# Mutating a minibinder against a transposase zinc-finger protein

A tyrosine, flanked by a proline and a leucine, sits on a strand of the target, where a binder can meet both nonpolar side chains and polar backbone. The target is a transposase IS204/IS1001/IS1096/IS1165 zinc-finger domain-containing protein from Cyanobacteriota.

The target sequence, possibly a single domain: MQPLLTKLLNLPGVEVEDYYDLGDQLILDVEAQTDRATCPRCHQDSHHVHQNHPYLVRDLSISDRTVLLRVNRRQFKCLTFGKPFSEPLNFVGKRRKHTDRFCKAMVQQLIHSDAHNVAMNNGLTDEEVASIVKYIAKKT

The starting 74-residue minibinder: SELEEEFERVEQEIEKEYEEEVDQLIAEGEAGGMSPEDIQFVLSILRSQLRFDIDEEFQEIEILEEMAEEERAA

This is the structural model for those sequences.
Amino acid sequence: MQPLLTKLLNLPGVEVEDYYDLGDQLILDVEAQTDRATCPRCHQDSHHVHQNHPYLVRDLSISDRTVLLRVNRRQFKCLTFGKPFSEPLNFVGKRRKHTDRFCKAMVQQLIHSDAHNVAMNNGLTDEEVASIVKYIAKKT
Amino acid sequence: SELEEEFERVEQEIEKEYEEEVDQLIAEGEAGGMSPEDIQFVLSILRSQLRFDIDEEFQEIEILEEMAEEERAA
């Protein structure tokens, strides 16, 4: 739908459908490019969308504007067990409020600064920065 | 029961996270010049997100309990 913004965003497997200009914030409506998800219990693919939910996830800023992704996060129905499961996304962890690359950028800033300065410079609380560090540490 | 206590604990944890996010949005939105309409738009997304996060976590807890019962029965 928005091929130039999709290229600019450069998130693998994600297309930008629309955008919303809120002044100092920009919301990008994004969709995953896949039509199926692998059930973590039976390891079979499902193409049966059970339901979907909009989620706001903060990504890296563009020209000093805060970027929020409105993700259409989908649940699929396991064809073997008949139970719903959420599709995994390759750019954001389960229930995380920031993309993985945003989190990695915060950790990179900590190399040359401290948690309080990183929090202030990025509009985060000290608790959020601590949570991001813990999440990135567990990811590896 | 232990399961009901787990549901309540997880629900309260998720609600607390969203309350903090809502408070921050209102404070930063007003300071940054967001219109009341823009603030309401983002708040509506966050409220919907809260409901689904709670539902998703309940679904996961139920699945893990079913798997544990199946292992005990085997």
């Amino acid at each position: 739908m928005q091929p130039l913004l999709t290229k600019l965003l450069n998130l693998p497997g994600v297309e930008v459908e629309d955008y919303y200009d809120l002044g100092d914030q920009l919301i990008l409506d994004v969709e995953a490019q896949t039509d199926r998800a692998t059930c973590p219990r039976c390891h079979q693919d499902s193409h049966h969308v059970h339901q979907n939910h909009p989620y706001l996830v903060r990504d890296l800023s563009i020209s000093d504007r805060t970027v929020l992704l409105r993700v259409n996060r989908r649940q699929f129905k396991c064809l073997t067990f008949g139970k719903p499961f959420s599709e995994p996304l390759n750019f954001v962890g389960k229930r995380r409020k920031h993309t993985d690359r945003f989190c990695k950028a915060m950790v990179q800033q900590l190399i040359h600064s401290d948690a309080h300065n990183v929090a202030m410079n990025n509009g985060l609380t000290d608790e959020e920065v601590a949570s991001i560090v813990k999440y990135i540490a567990k990811k590896t | 029961s232990e399961l009901e206590e787990e549901f309540e604990r997880v629900e309260q944890e998720i609600e607390k996270e969203y309350e903090e996010e809502v408070d921050q949005l209102i404070a930063e939105g007003e300071a940054g010049g967001m219109s009341p309409e823009d603030i309401q738009f983002v708040l509506s997304i966050l409220r919907s997100q809260l409901r689904f996060d709670i539902d998703e976590e309940f679904q996961e807890i139920e699945i893990l309990e079913e798997m544990a019962e199946e292992e005990r029965a085997a």

All structures here are modelled, and every verdict on binding is a prediction drawn from them rather than a measurement.

The binder's second helix lies against target Y55 and L56, while its first helix reaches target R95 and K97. Each variant is made from, and compared with, the best design so far. Mutations are always in the binder.

## E17->I/L46->D

What happens when helix 1 loses an acid and helix 2 gains one? E17->I/L46->D is predicted to diminish binding greatly, and no reliable complex emerges. Binder E17 only grazes target K97, whereas L46 rests against target L56. Placing a charge beside that leucine is a plausible cost, though the mutations are not tested separately.

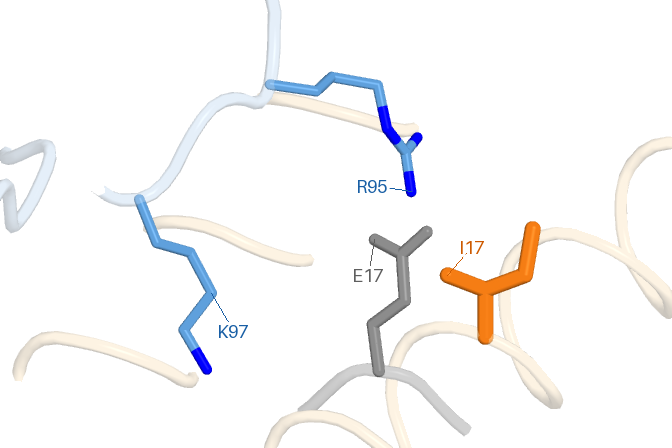
E17->I near target R95 and K97, with the old side chain gray, the new one orange and target residues blue. Here and below, any dashes link polar atoms that lie close in one sampled model; the discussion ignores those that don't recur across predictions.

## Q59->Y

Does an aromatic ring suit position 59 in helix 2? With Q59->Y, the modelled interaction gets weaker. The glutamine hydrogen-bonds to target Q75; the tyrosine instead leans on target P84 and bonds to its backbone, apparently a poor exchange.

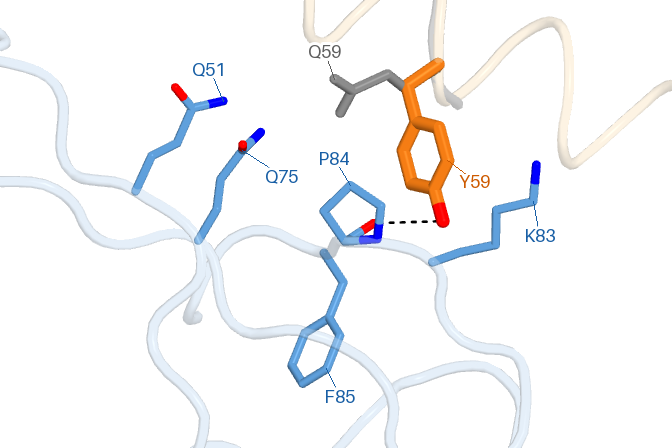
Q59->Y among target Q75, K83, P84 and F85.

## I45->V

How much does one carbon matter in helix 2? I45->V ranks worse. Valine still meets target L56 and R70 and adds P54, but binder F41 loses target Y20. The cost may lie in how the surrounding side chains fit together.

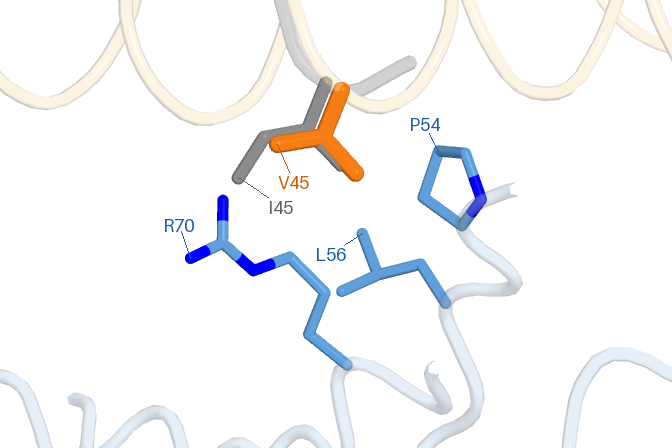
I45->V beside target P54, L56 and R70.

## E17->S/E28->D

What if two glutamates in helix 1 give way to shorter residues? E17->S/E28->D leaves predicted binding about the same and is not kept. Serine turns a glancing contact with target K97 into hydrogen bonding, while position 28 goes from brushing target G123 to brushing Q25. Bonds near the surface compete with water and may add little.

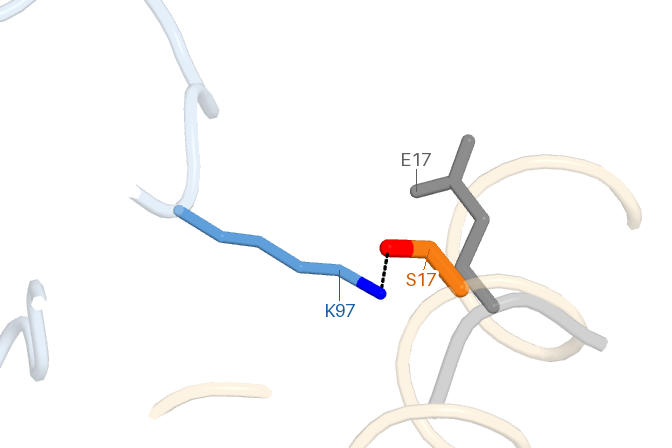
E17->S next to target K97.

## E17->D/F52->R/E56->S/E57->D

Can the binder exchange a ring for a positive charge while shortening three acidic side chains? E17->D/F52->R/E56->S/E57->D is predicted to destabilize the complex severely, leaving its arrangement uncertain. Beforehand, binder F52 lies against target H53, E56 bonds to target S86, and E57 pairs with target K94 and R95; E17 hardly participates. Arginine may be unwelcome on this basic surface, but no single mutation can be blamed.

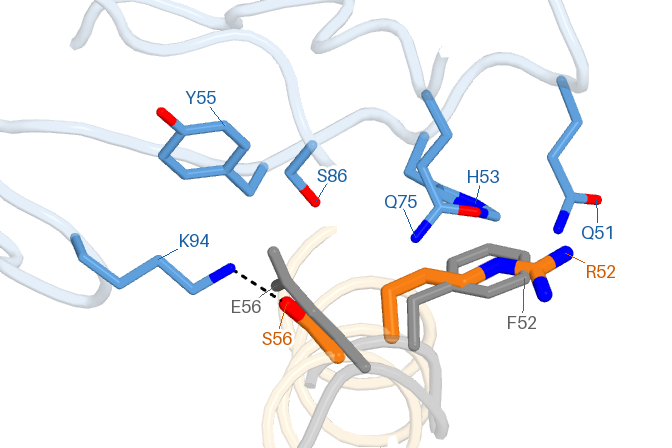
F52->R/E56->S near target H53, Y55, Q75, S86 and K94.

## Q49->N/E56->D

Suppose two helix 2 residues keep their chemistry but each lose a carbon? Q49->N/E56->D is predicted to boost binding greatly and becomes the best design so far. Asparagine retains the contact with target Y55 and the bond to the L56 backbone, and now also nestles against L56. Aspartate preserves the bond to target S86.

Nearby, binder S48 gains a bond to the target P54 backbone, although links to target Q75 and R41 are lost elsewhere. Shorter side chains may let the helix settle closer, with either or both responsible.

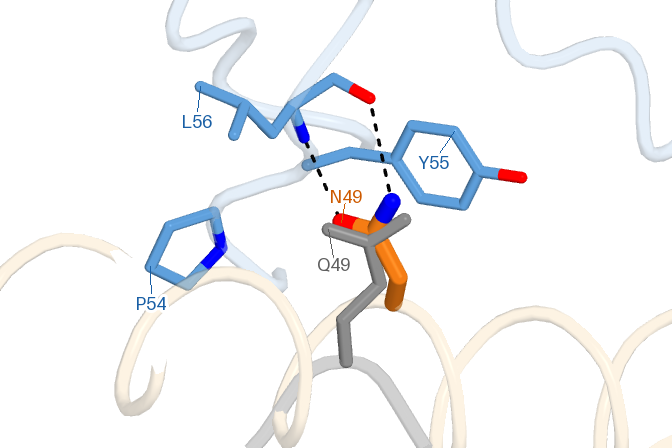
Q49->N against target P54, Y55 and L56.

## Q12->A

Does trimming a helix 1 glutamine make a difference? Q12->A ranks about level and is not carried forward. Alanine generally favors helices, but neither residue makes lasting contact with the target.

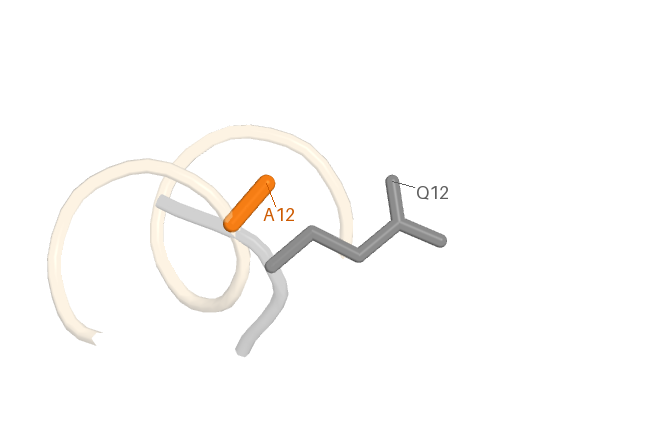
Q12->A, with no target residue close enough to draw.

## I45->A/E57->D

What comes of shortening two other helix 2 residues? I45->A/E57->D makes the modelled interaction much weaker. Isoleucine spans target P54, Y55, L56 and R70, while alanine reaches only L56. Aspartate keeps the salt bridge to target R95 but drops K94. Either loss could matter.

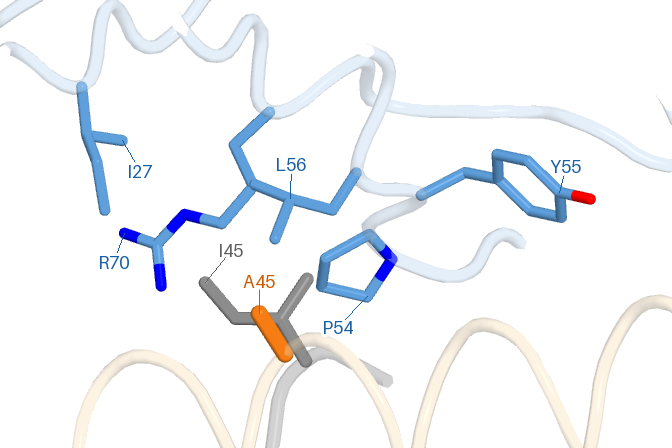
I45->A facing target P54, Y55, L56 and R70.

## V42->I/S48->D

How does helix 2 take a larger branched residue and an extra acid? V42->I/S48->D is predicted to diminish binding. Position 42 goes from skimming target L22, I27 and L56 to resting on L22. Aspartate stays against target P54 but lacks serine's bond to its backbone, which may outweigh the added packing.

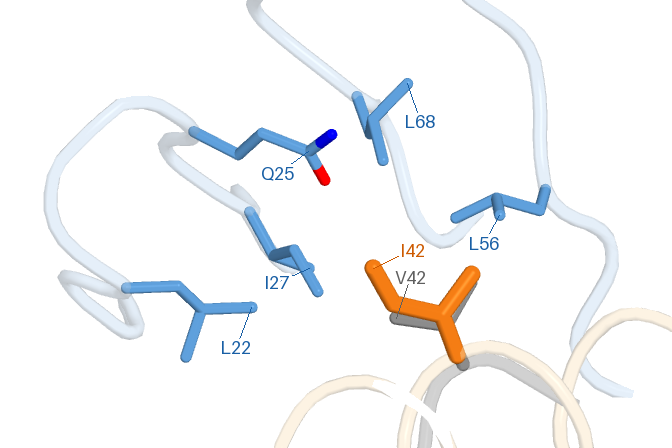
V42->I among target L22, I27, L56 and L68.

## S48->A/E60->L

Would a less polar helix 2 fare differently? S48->A/E60->L ranks far worse. Alanine touches target P54 but has no hydroxyl to bond with it, and leucine scarcely reaches target K94, where the glutamate rests. Binder E21 also loses its salt bridge to target K97. The serine's bond is again a suspect, though not an isolated one.

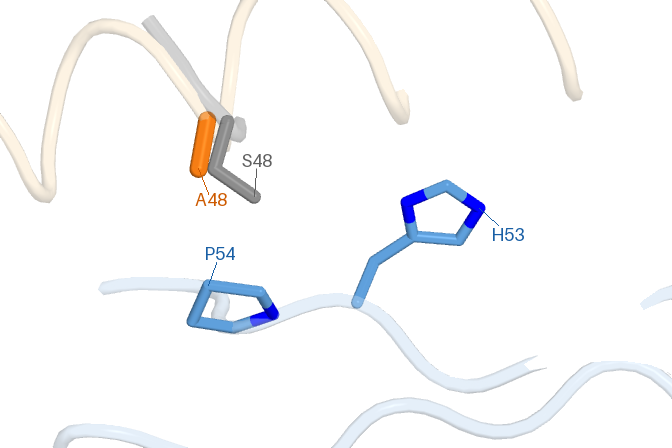
S48->A beside target H53 and P54.

## I45->Y/S48->L

What do larger residues do one helical turn apart? I45->Y/S48->L is predicted to destabilize the complex. Tyrosine adds a hydrogen bond to target R70 but gives up Y55, and leucine meets target P54 without the backbone bond. Binder F41 trades target Y20 and R70 for L22, suggesting that the bulk rearranges this patch.

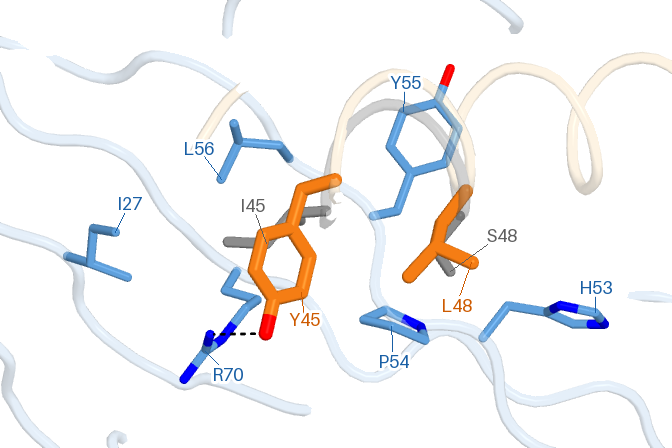
I45->Y/S48->L over target P54, Y55, L56 and R70.

## E17->Y/F41->L/N49->D/E66->D

What follows from mutations spread along both helices? Predicted binding falls sharply with E17->Y/F41->L/N49->D/E66->D, and the binder cannot be placed with confidence. In the best design so far, E17 pairs with target R95, F41 touches target Y20, I27 and R70, and E66 pairs with target R41 and K83. Binder N49 bonds to the target L56 backbone. Aspartate cannot donate a hydrogen bond as the amide can, one possible cause among several.

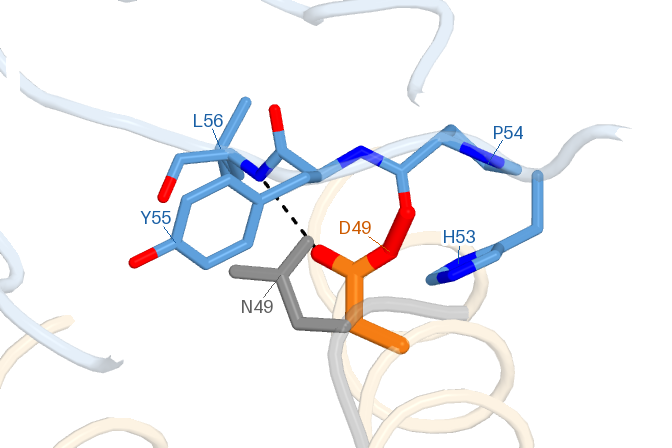
N49->D near target H53, P54, Y55 and L56.

## E21->Q/G32->P/D53->E/Q59->E

How about rearranging acids and adding a proline late in helix 1? The modelled interaction gets far weaker with E21->Q/G32->P/D53->E/Q59->E. Position 21 loses its salt bridge to target K97. Proline, like glycine, only brushes target D24, but may strain the helix. Position 53 leaves target Y55 and R95 for R73, and position 59 leaves target P84, F85 and S86 for R41. Despite these new salt bridges, binder S48 and N49 lose their bonds to the target backbone, suggesting a displaced helix.

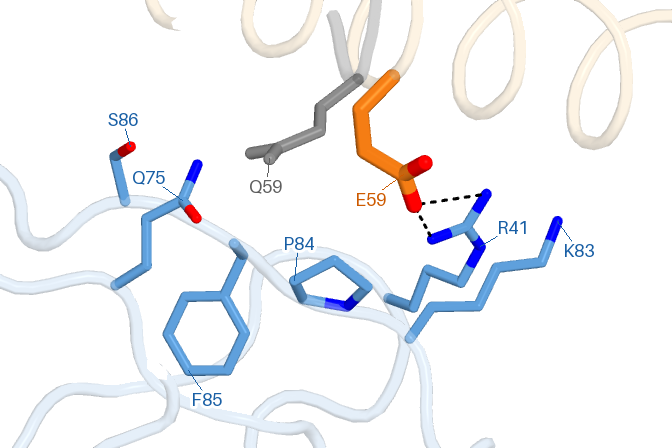
Q59->E among target R41, P84, F85 and S86.

## D55->F

Can a nonpolar ring replace an acid in helix 2? D55->F is predicted to stabilize the complex and joins the best design so far. The aspartate's hydrogen bond to target Q51 gives way to packing against target P84 and F85, natural partners for phenylalanine. Binder D56 also gains a salt bridge to target R73. Covering those rings plausibly outweighs some lost contact with target Y55.

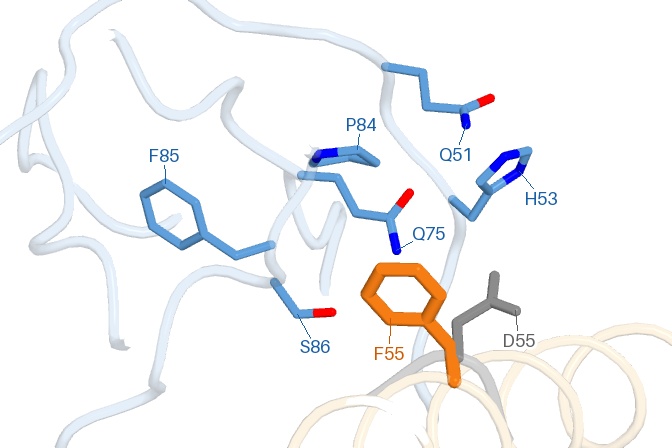
D55->F near target Q51, P84 and F85.

## I14->W

What does a large ring do in helix 1? I14->W ranks far worse. Both isoleucine and tryptophan lie against target R95, so the contacts do not explain the drop.

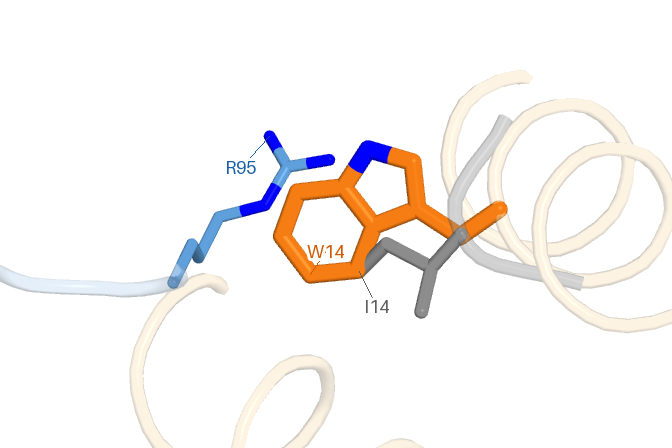
I14->W next to target R95.

## E8->A/F41->M/V42->L/I45->V

What if three nonpolar neighbors change together, along with a distant glutamate? E8->A/F41->M/V42->L/I45->V makes the modelled interaction stronger, and all four mutations are kept. Position 8 has no lasting target contact either way. Methionine holds target I27 but releases R70, while leucine turns faint contacts with target L56 and L68 into packing. Valine adds target P54 and Y55 to L56 and R70. Since I45->V alone ranks worse in the starting design, its new surroundings may suit it, or the other mutations may offset its cost.

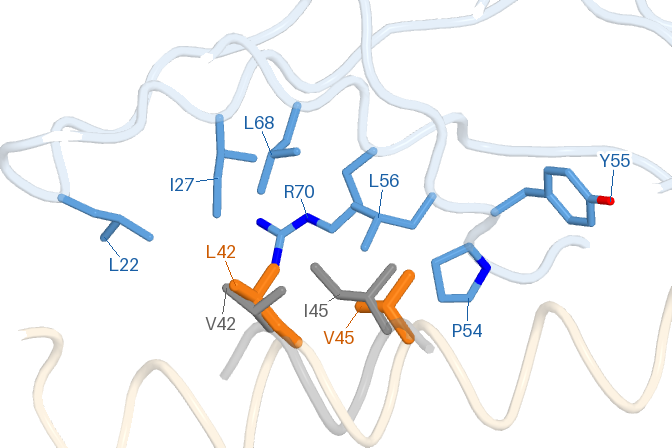
V42->L/I45->V against target P54, Y55, L56, L68 and R70.

## The resulting design and what the target wants

The overall best design carries E8->A/F41->M/V42->L/I45->V/Q49->N/D55->F/E56->D. It ranks far better than the start, with a confidently predicted interface.

Its sequence: SELEEEFARVEQEIEKEYEEEVDQLIAEGEAGGMSPEDIQMLLSVLRSNLRFDIFDEFQEIEILEEMAEEERAA

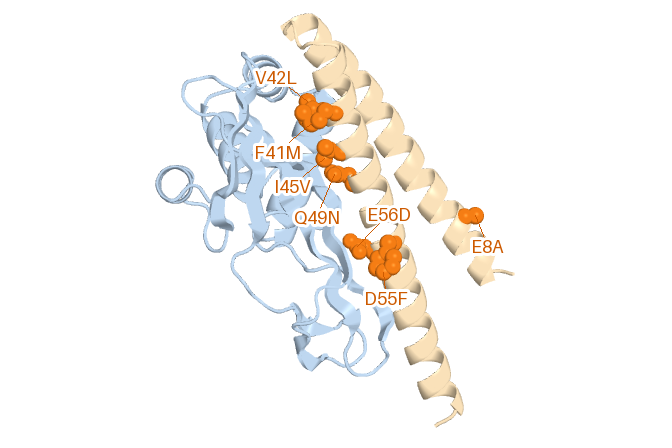
The final complex, with the target pale blue, the binder pale orange and side chains that differ from the start as orange spheres.

The predictions favor an interface carried by helix 2. Medium-sized nonpolar residues at binder positions 41, 42, 45 and 46 cover the patch around target I27, L56 and L68, and are best judged as a group. Short polar residues at 48 and 49 bond to the backbone on either side of target Y55. Aromatic rings suit binder position 52, against target H53 and Y55, and position 55, against target P84 and F85; only D55->F shows a predicted gain by itself.

Around this core, the favored design places acids at 56, 57, 60, 62 and 66 opposite target R73, K94, R95 and R41, and keeps glutamine at 59. The predictions argue against tryptophan at 14 and tyrosine at 59. Less certainly, because the evidence comes from combined mutations, they discourage charges at 46, 49 and 52, alanine or tyrosine at 45, a shorter acid at 57, and giving up the serine at 48.